# Side-chain replacements in a nanobody against a PadR family regulator

The binder covered a surface made of helices, strands and neighbouring loops on a putative PadR family transcriptional regulator from Bacillota. The helices presented tyrosines and a glutamate, while the strands carried a tryptophan and a run of arginines and lysines.

Target sequence: MVEGEMLKGVLKILVLKLISNEDLYGYALVKKLTQQSDGLVTIKEGTLYPILHSFEQSKDVSSYWQESETGRKRKYYQITEQGKETLKELITKWRQLETATNNVLGG

Starting nanobody (VHH): QVQLVESGGGLVQPGRSLRLSCAASGYIEVIDEMAWYRQAPGKQRELVASIFFEGDTDYADSVKGRFTISRDNGKNTVYLQMNSLKPEDTAVYYCNVNDDEYWGQGTQVTVSS

The predicted pose of the binder on its target:
């Protein structure tokens, strides 16, 4: 499992990317992150919700409530058009970091 | 796999109060939503109240103004403060997390004069 300071810089990108593929509620987002990373990456509530809140404040993500079949409400997060542009920028910056890191490490 | 332990039930007179608690443990990556359900004999299990990690709540109409749900995120514990209890509140109370299939044994609340 990849953890700690190395991971913090990419979690925002991964969260926004997953939301860009489909509207997700928090628990489903964590499950997809863990599944798609083959268990190498996960995220806890104390990190997840500040990230989601930050994206809502910046208008990159919006949210809505939907009732489940058991009658419980779920808060879904949806990427906005602005969020799609933000995601492009974040991926570009990640690719630049990837290149720089590989150049220094010899890769 | 989540383990849920409800407590705080009992026999009380109408108009009195009880405080239920439920601790969640086990292999839990995230606890987003916690909820209380109840089931009276011969009735379907019904949602009583729910609360999200960031504090948003929802209540069944029959308990609004009388019950208060709260949670302690540091202990993965949800509480139900039940005031002004009525005989109609008599049921086994269950907690649930993330709208998942796992249930505990529940705690009996009996309101009778």
């Amino acid at each position: 499992m990849v953890e700690g300071e190395m991971l913090k810089g990419v979690l925002k990108i991964l969260v926004l990317k997953l939301i860009s593929n489909e509207d997700l509620y928090g628990y489903a987002l964590v499950k997809k992150l863990t599944q798609q990373s083959d268990g190498l990456v996960t995220i806890k509530e104390g990190t997840l919700y500040p990230i989601l809140h930050s994206f809502e404040q910046s208008k990159d993500v919006s949210s809505y409530w939907q009732e489940s079949e058991t009658g419980r409400k779920r808060k879904y997060y949806q990427i906005t058009e602005q969020g799609k542009e933000t995601l492009k920028e974040l991926i570009t910056k990640w690719r630049q970091l990837e290149t720089a890191t590989n150049n220094v490490l010899g890769g | 796999q989540v383990q849920l332990v409800e407590s705080g039930g009992g026999l009380v007179q109408p108009g009195r109060s009880l405080r239920l608690s439920c601790a969640a443990s086990g292999y839990i990556e995230v606890i987003d939503e916690m909820a209380w359900y109840r089931q009276a004999p011969g009735k379907q299990r019904e949602l009583v109240a729910s609360i999200f990690f960031e504090g948003d709540t929802d209540y069944a109409d029959s308990v609004k103004g009388r019950f208060t749900i709260s949670r302690d995120n540091g202990k993965n514990t949800v509480y139900l403060q039940m005031n002004s209890l009525k005989p109609e509140d008599t049921a086994v109370y269950y907690c649930n997390v993330n709208d998942d299939e796992y249930w505990g044994q529940g705690t009996q609340v009996t309101v009778s004069s």

All structures and outcomes were computed from models of the complex and its interface, and none was measured. Residues are numbered sequentially along each chain, without an antibody numbering scheme. Every replacement was made in the binder, and each round was compared with the baseline, the best design up to that point.

## Contacts across the CDR loops

Round 1 combined V30Q in CDR1 with D99W in CDR3, and predicted affinity decreased. Binder Val30 had rested against target Val30 and Glu45. Binder Asp99 had formed hydrogen bonds to target Ser68 and Thr70 and salt bridges to Arg72 and Arg74. The variant could not be placed reliably on the target, so the cost of the lost charge could not be separated from that of the polar glutamine.

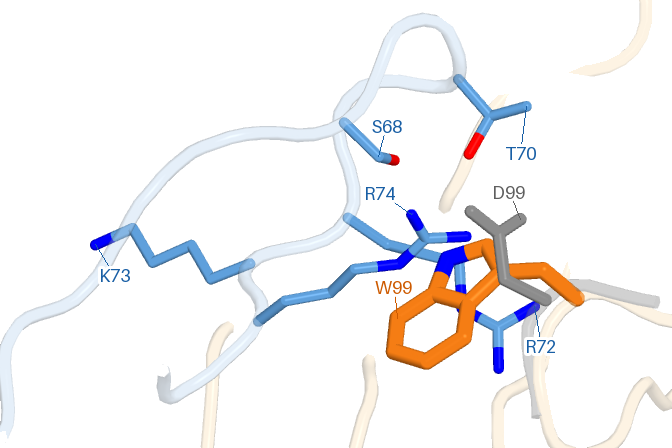
D99W, overlaid on the baseline pose near target Ser68, Thr70, Arg72 and Arg74, with the old side chain gray, the new one orange and target residues blue. Each close-up shows one of several predicted models, with close polar atoms joined by dashes; only those that persist from model to model count as bonds in the text.

In round 2, D58E in CDR2 was predicted to be harmless but no improvement. The longer side chain kept the contact with target Lys73 and added a salt bridge to it. Such exposed charge pairs often contribute little because water competes for both partners. Asp58 was retained.

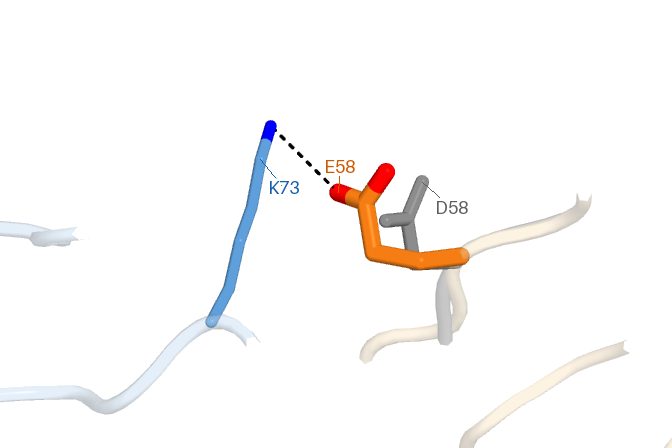
D58E beside target Lys73.

Round 3 tested I31M in CDR1, which left predicted affinity essentially unchanged. Both residues bonded to target Glu45 through their backbone, which probably explained the tolerance. Elsewhere, binder Glu101 gained a hydrogen bond to target Tyr27, while binder Asp99 lost those to Ser68 and Thr70. Ile31 stayed.

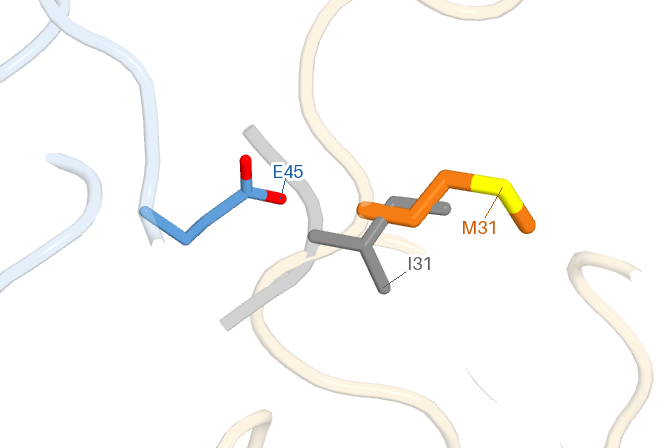
I31M beside target Glu45.

With E33S in CDR1, in round 4, predicted affinity increased. Glutamate had formed a salt bridge with target Arg72, whereas serine made hydrogen bonds to it, including one involving the backbone. The smaller residue may have let the arginine settle closer. Binder Glu54 and Asp58 gained salt bridges to target Lys75 and Lys73, respectively, although binder Asp32 lost its hydrogen bond to target Tyr49. This variant became the baseline.

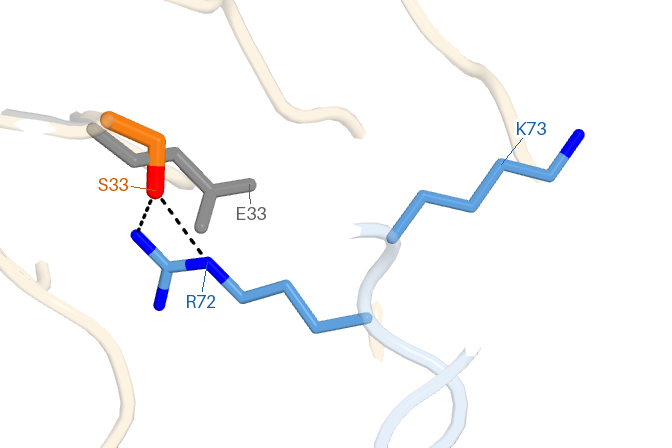
E33S with target Arg72 and Lys73.

Round 5 paired S33R with D56G in CDR2 and was predicted to be very harmful. No dependable binding arrangement emerged. A long, positive side chain replaced the serine bonded to target Arg72, inviting crowding and repulsion, while glycine removed the side chain that had touched target Trp65. Either could have been responsible.

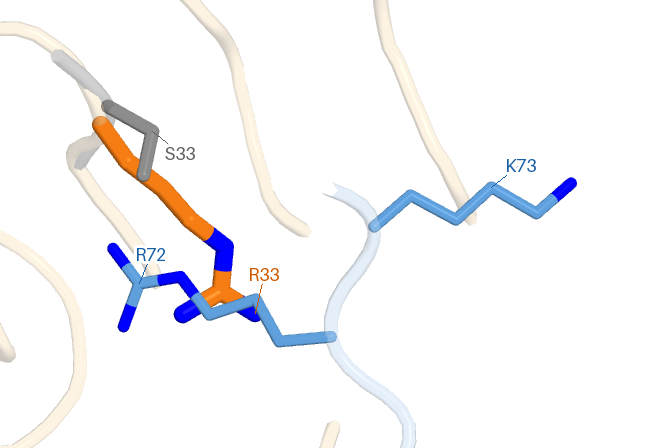
S33R, overlaid on the baseline pose near target Arg72 and Lys73.

In round 6, S33T together with D100R in CDR3 sharply decreased predicted affinity, and the binder's position became uncertain. Threonine kept a hydroxyl but added a methyl group beside target Arg72. Binder Asp100 had made no persistent contact, yet reversing its charge may have been unfavorable near the basic target strands. The two effects were not separated.

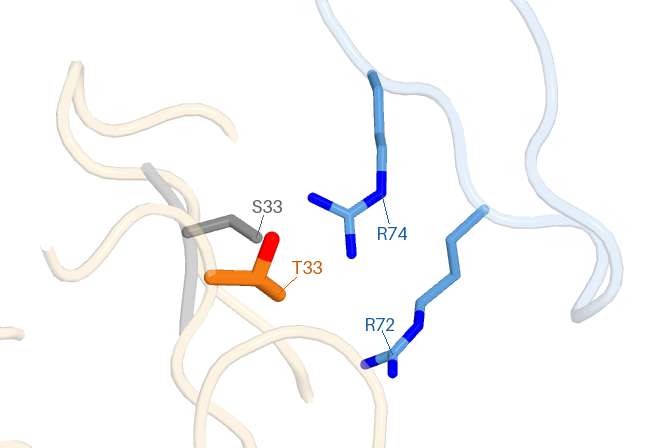
S33T with target Arg72 and Arg74.

Round 7 introduced D32W in CDR1 and D58W in CDR2, with a large drop in predicted affinity. Binder Asp32 had lain against target Tyr25, and binder Asp58 had paired with target Lys73. The tryptophans removed negative charge and added bulk at both sites, and the modelled complex was no longer trustworthy.

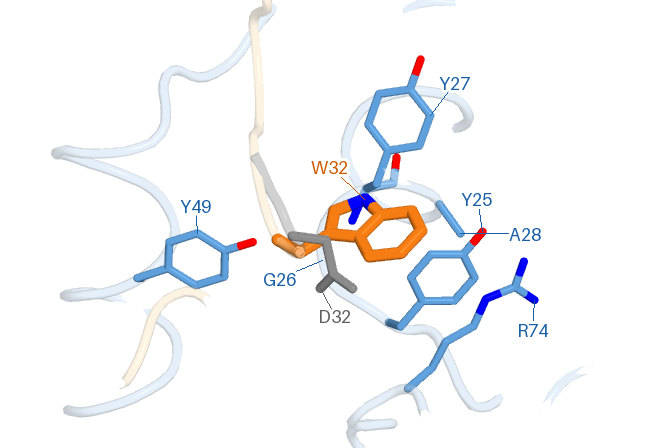
D32W, overlaid on the baseline pose near target Tyr25, Gly26, Tyr27 and Tyr49.

The D32N and D99S replacements of round 8 were also predicted to be strongly harmful. Again no clear placement was found. Both new residues were small and polar, which pointed to charge more than crowding. Serine could not reproduce the salt bridge from binder Asp99 to target Arg74, though the asparagine near target Tyr25 may have shared the blame.

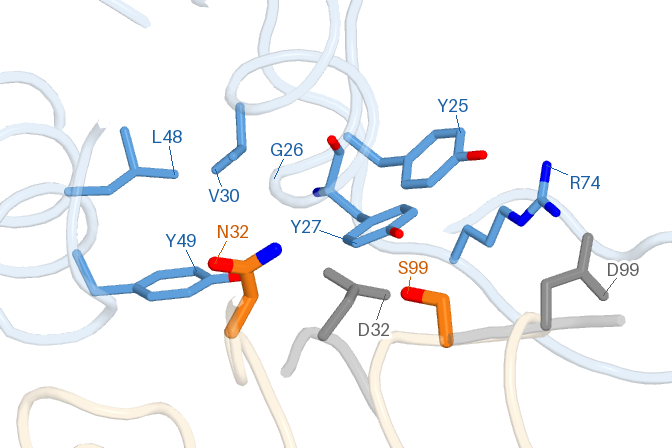
D32N and D99S with target Tyr25, Tyr27, Tyr49 and Arg74.

Round 9 made F52D and F53Y in CDR2, and predicted affinity fell. Binder Phe52 had lain against target Trp65 and Lys73, but aspartate only grazed Trp65. Binder Tyr53 kept the contact with target Tyr49 and also reached Glu45, while binder Arg71 lost a salt bridge to that glutamate. Losing the aromatic surface at position 52 was a plausible cause, but it was not isolated.

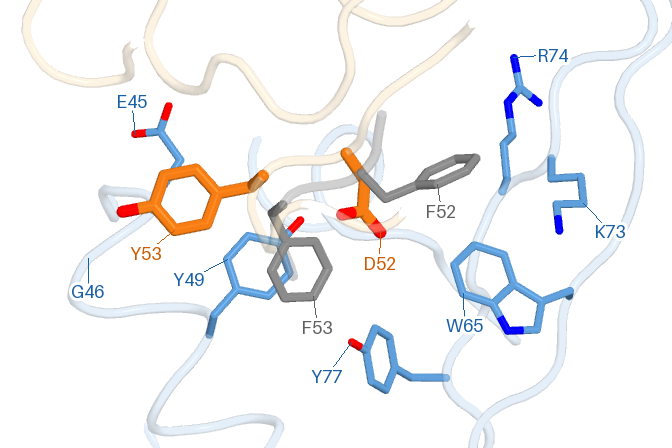
F52D and F53Y with target Glu45, Tyr49, Trp65 and Lys73.

## Binder positions 32 and 99 and their neighbours

Round 10 tested D99W alone, and predicted affinity decreased steeply. Tryptophan could not replace the aspartate's salt bridge to target Arg74, and the binder had no well-defined position. This replacement was therefore damaging without the V30Q that had accompanied it in round 1.

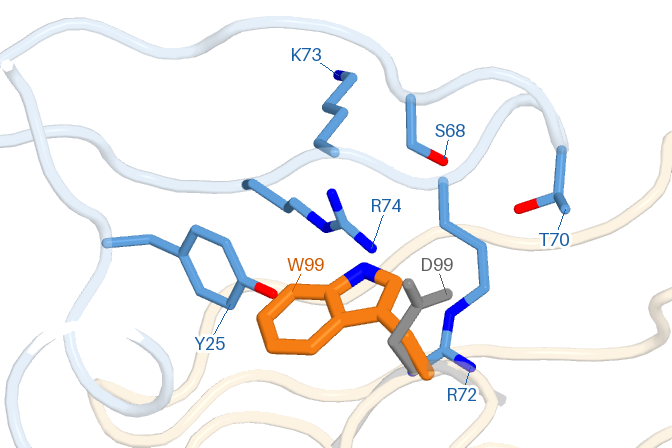
D99W with target Ser68, Thr70, Arg72 and Arg74.

D32F, in round 11, was predicted to be severely harmful. Binder Asp32 had touched target Tyr25, so an aromatic ring might have seemed a suitable partner, yet no credible complex resulted. The site appeared to need something other than hydrophobic surface.

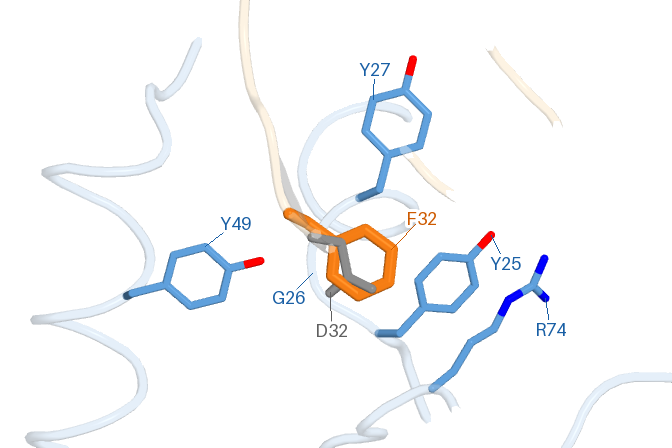
D32F with target Tyr25, Gly26, Tyr27 and Tyr49.

In round 12, D32G caused a large decrease in predicted affinity and left the binding mode unresolved. Glycine could not have crowded the target, although it may have loosened CDR1. The aspartate's modest contact with target Tyr25 did not explain such sensitivity, but every unsuccessful replacement here had removed a carboxylate.

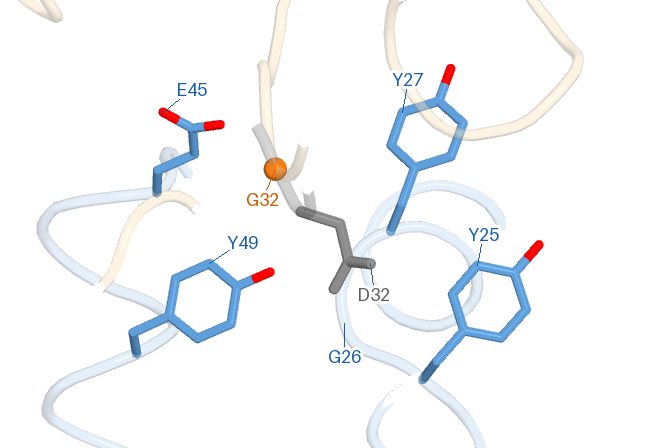
D32G with target Tyr25, Gly26, Tyr27 and Tyr49.

Round 13 combined D99N with D100W and was predicted to be highly harmful. The variant could not be positioned with any certainty. Asparagine kept the shape of binder Asp99 but lacked the charge that paired with target Arg74. This fitted a need for an acid there, although the tryptophan replacing Asp100, which had no lasting target contact, could also have contributed.

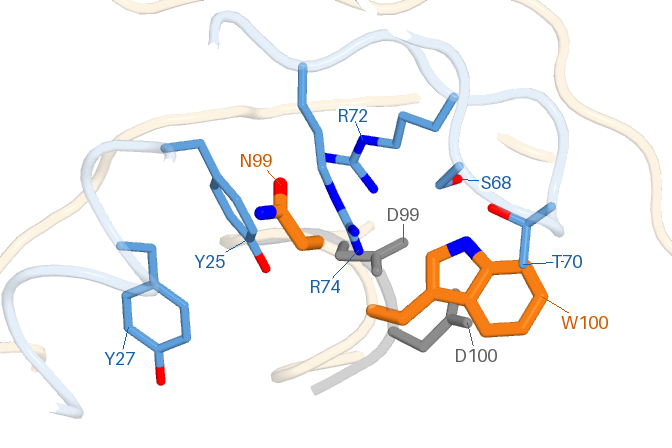
D99N and D100W, overlaid on the baseline pose near target Tyr27, Arg72 and Arg74.

Round 14 brought together D32E and F53Y, and predicted affinity rose. Where aspartate had touched target Tyr25, binder Glu32 lay against Gly26 and Tyr27, hydrogen-bonded to their backbone and also bonded to Tyr49. The extra methylene apparently carried the carboxylate within reach of these donors. Binder Tyr53 again added contact with target Glu45. Binder Asp99 regained hydrogen bonds to target Ser68 and Thr70, while binder Glu54 lost its salt bridge to target Lys75. Neither replacement was tested alone, and both entered the baseline.

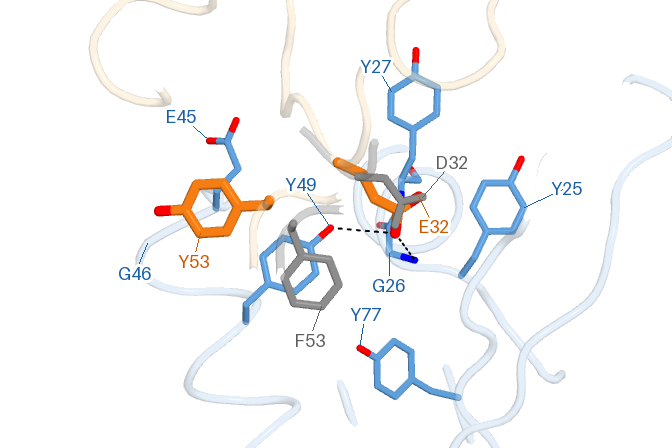
D32E and F53Y with target Gly26, Tyr27, Glu45 and Tyr49.

## CDR1 and CDR3 around target Tyr27

In round 15, E29L and V30I in CDR1 were predicted to be helpful. Binder Leu29 kept the glutamate's contacts with target Val30 and Thr34 and added Lys31. Binder Ile30 touched the same target residues as valine had: Tyr27, Val30, Lys44 and Glu45. Binder residues 28 and 29 also gained backbone hydrogen bonds to target Lys44. The hydrophobic pair may have seated the loop more snugly against the helix, though their shares were unknown. Both were carried forward.

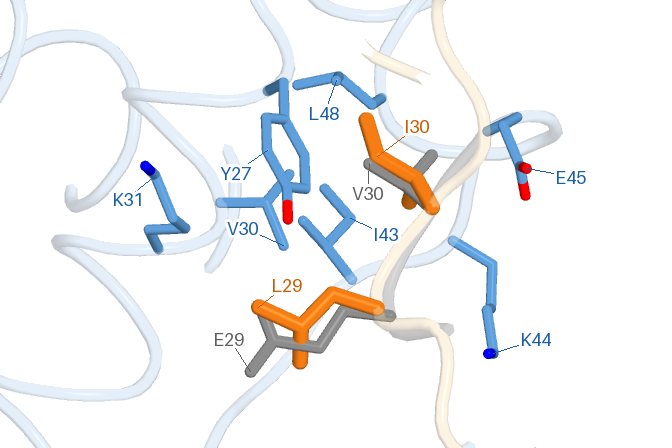
E29L and V30I with target Tyr27, Val30, Lys31, Lys44 and Glu45.

Round 16 paired A35D in CDR1 with N98H in CDR3, and predicted affinity decreased greatly. Binder Asp35 added a salt bridge to target Arg72, which alanine had merely touched, and binder His98 kept the contact with target Tyr27. However, the hydrogen bond from binder Tyr37 moved from target Arg72 to Thr70, and binder Asp99 lost its bond to target Ser68. Either larger side chain might have disturbed this network.

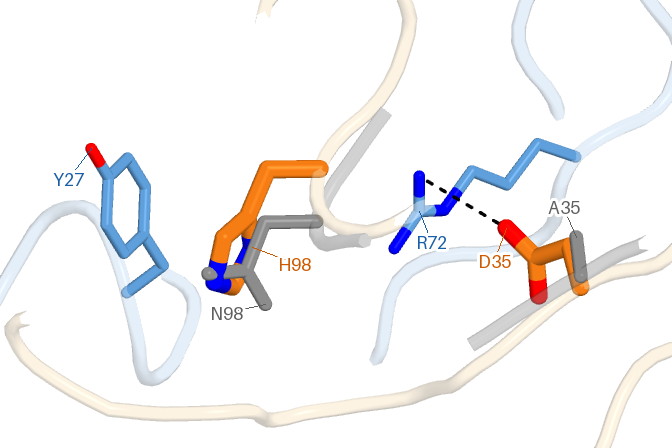
A35D and N98H with target Tyr27 and Arg72.

N98Y alone, in round 17, was predicted to be harmful. Asparagine had rested on target Tyr27, whereas tyrosine lay against Arg72 and Arg74. Binder Asp99 lost its hydrogen bonds to target Ser68 and Thr70, and binder Glu32 no longer nestled against target Tyr27. The ring seemed to have gained its contacts at its neighbours' expense.

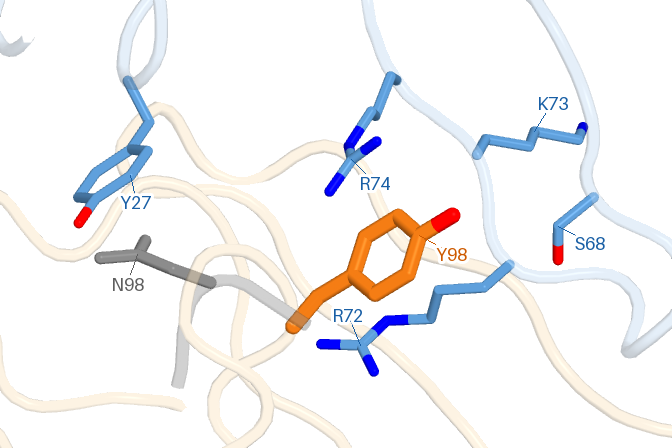
N98Y with target Tyr27, Ser68, Arg72 and Arg74.

Round 18 restored two starting residues through I30V and S33E, and predicted affinity dropped far below the baseline. Binder Val30 lost contact with target Lys44, as did the backbone hydrogen bonds from binder residues 28 and 29. Glu33 exchanged the serine's hydrogen bond to target Arg72 for a salt bridge, and binder Ala35 lost touch with that arginine. The result agreed with the preference for serine in round 4, without isolating either replacement.

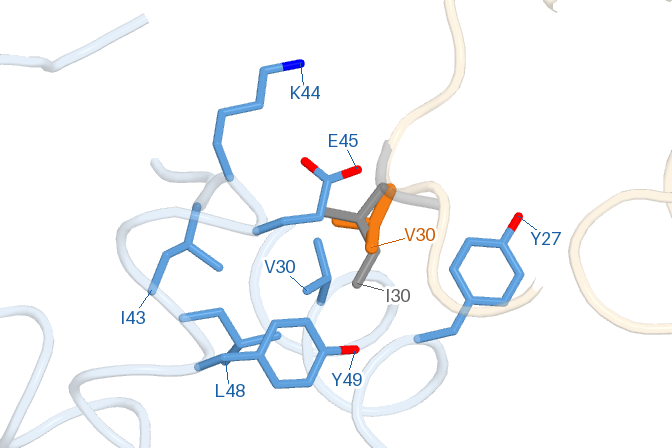
I30V with target Tyr27, Val30, Lys44 and Glu45.

In round 19, N98L decreased predicted affinity. Leucine gave up the contact with target Tyr27 and only brushed Arg72. As with tyrosine, binder Asp99 lost its bonds to target Ser68 and Thr70, and binder Glu32 sat less closely against target Tyr27. Since leucine is near asparagine in size, shape and polarity probably mattered as well as bulk.

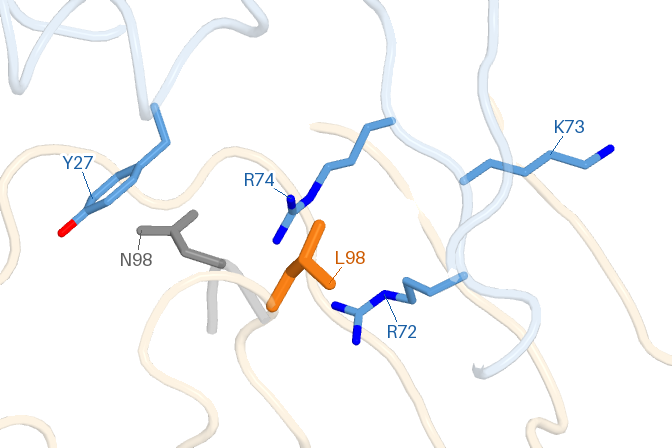
N98L with target Tyr27, Arg72 and Arg74.

## The interface as a whole

The best design came from round 15 and carried E29L, V30I, D32E, E33S and F53Y. Its predicted affinity was much higher than that of the starting nanobody, and its interface was modelled with confidence.

Final sequence: QVQLVESGGGLVQPGRSLRLSCAASGYILIIESMAWYRQAPGKQRELVASIFYEGDTDYADSVKGRFTISRDNGKNTVYLQMNSLKPEDTAVYYCNVNDDEYWGQGTQVTVSS

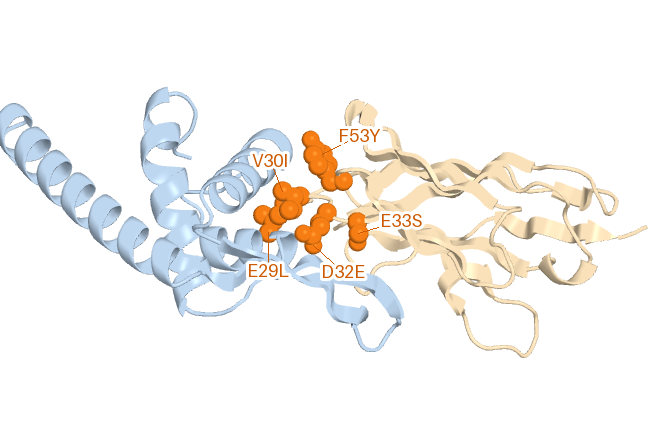
The final complex, with the target pale blue, the binder pale orange and side chains that differ from the start shown as orange spheres.

On the target's helices, the predictions favored a closely fitted CDR1. Hydrophobic binder Leu29 and Ile30 covered target Val30, while the loop's backbone bonded to target Lys44 and Glu45. Binder position 32 suited an acid, in the best design a glutamate reaching the target backbone at Gly26 and Tyr27 and the side chain of Tyr49. In CDR2, they favored keeping aromatic residues, with binder Phe52 against target Trp65 and Lys73 and binder Tyr53 against target Glu45 and Tyr49, though neither was isolated.

On the basic strands, the predictions favored aspartate at binder position 99 to engage target Ser68, Thr70, Arg72 and Arg74. Around target Arg72 they favored keeping the small binder residues Ser33 and Ala35, and asparagine at position 98 appeared to preserve the neighbouring hydrogen bonds. The changes to avoid, by these predictions, were removing the acid at position 32 or 99, placing a hydrophobic residue at 98, and crowding target Arg72, even for the sake of a salt bridge.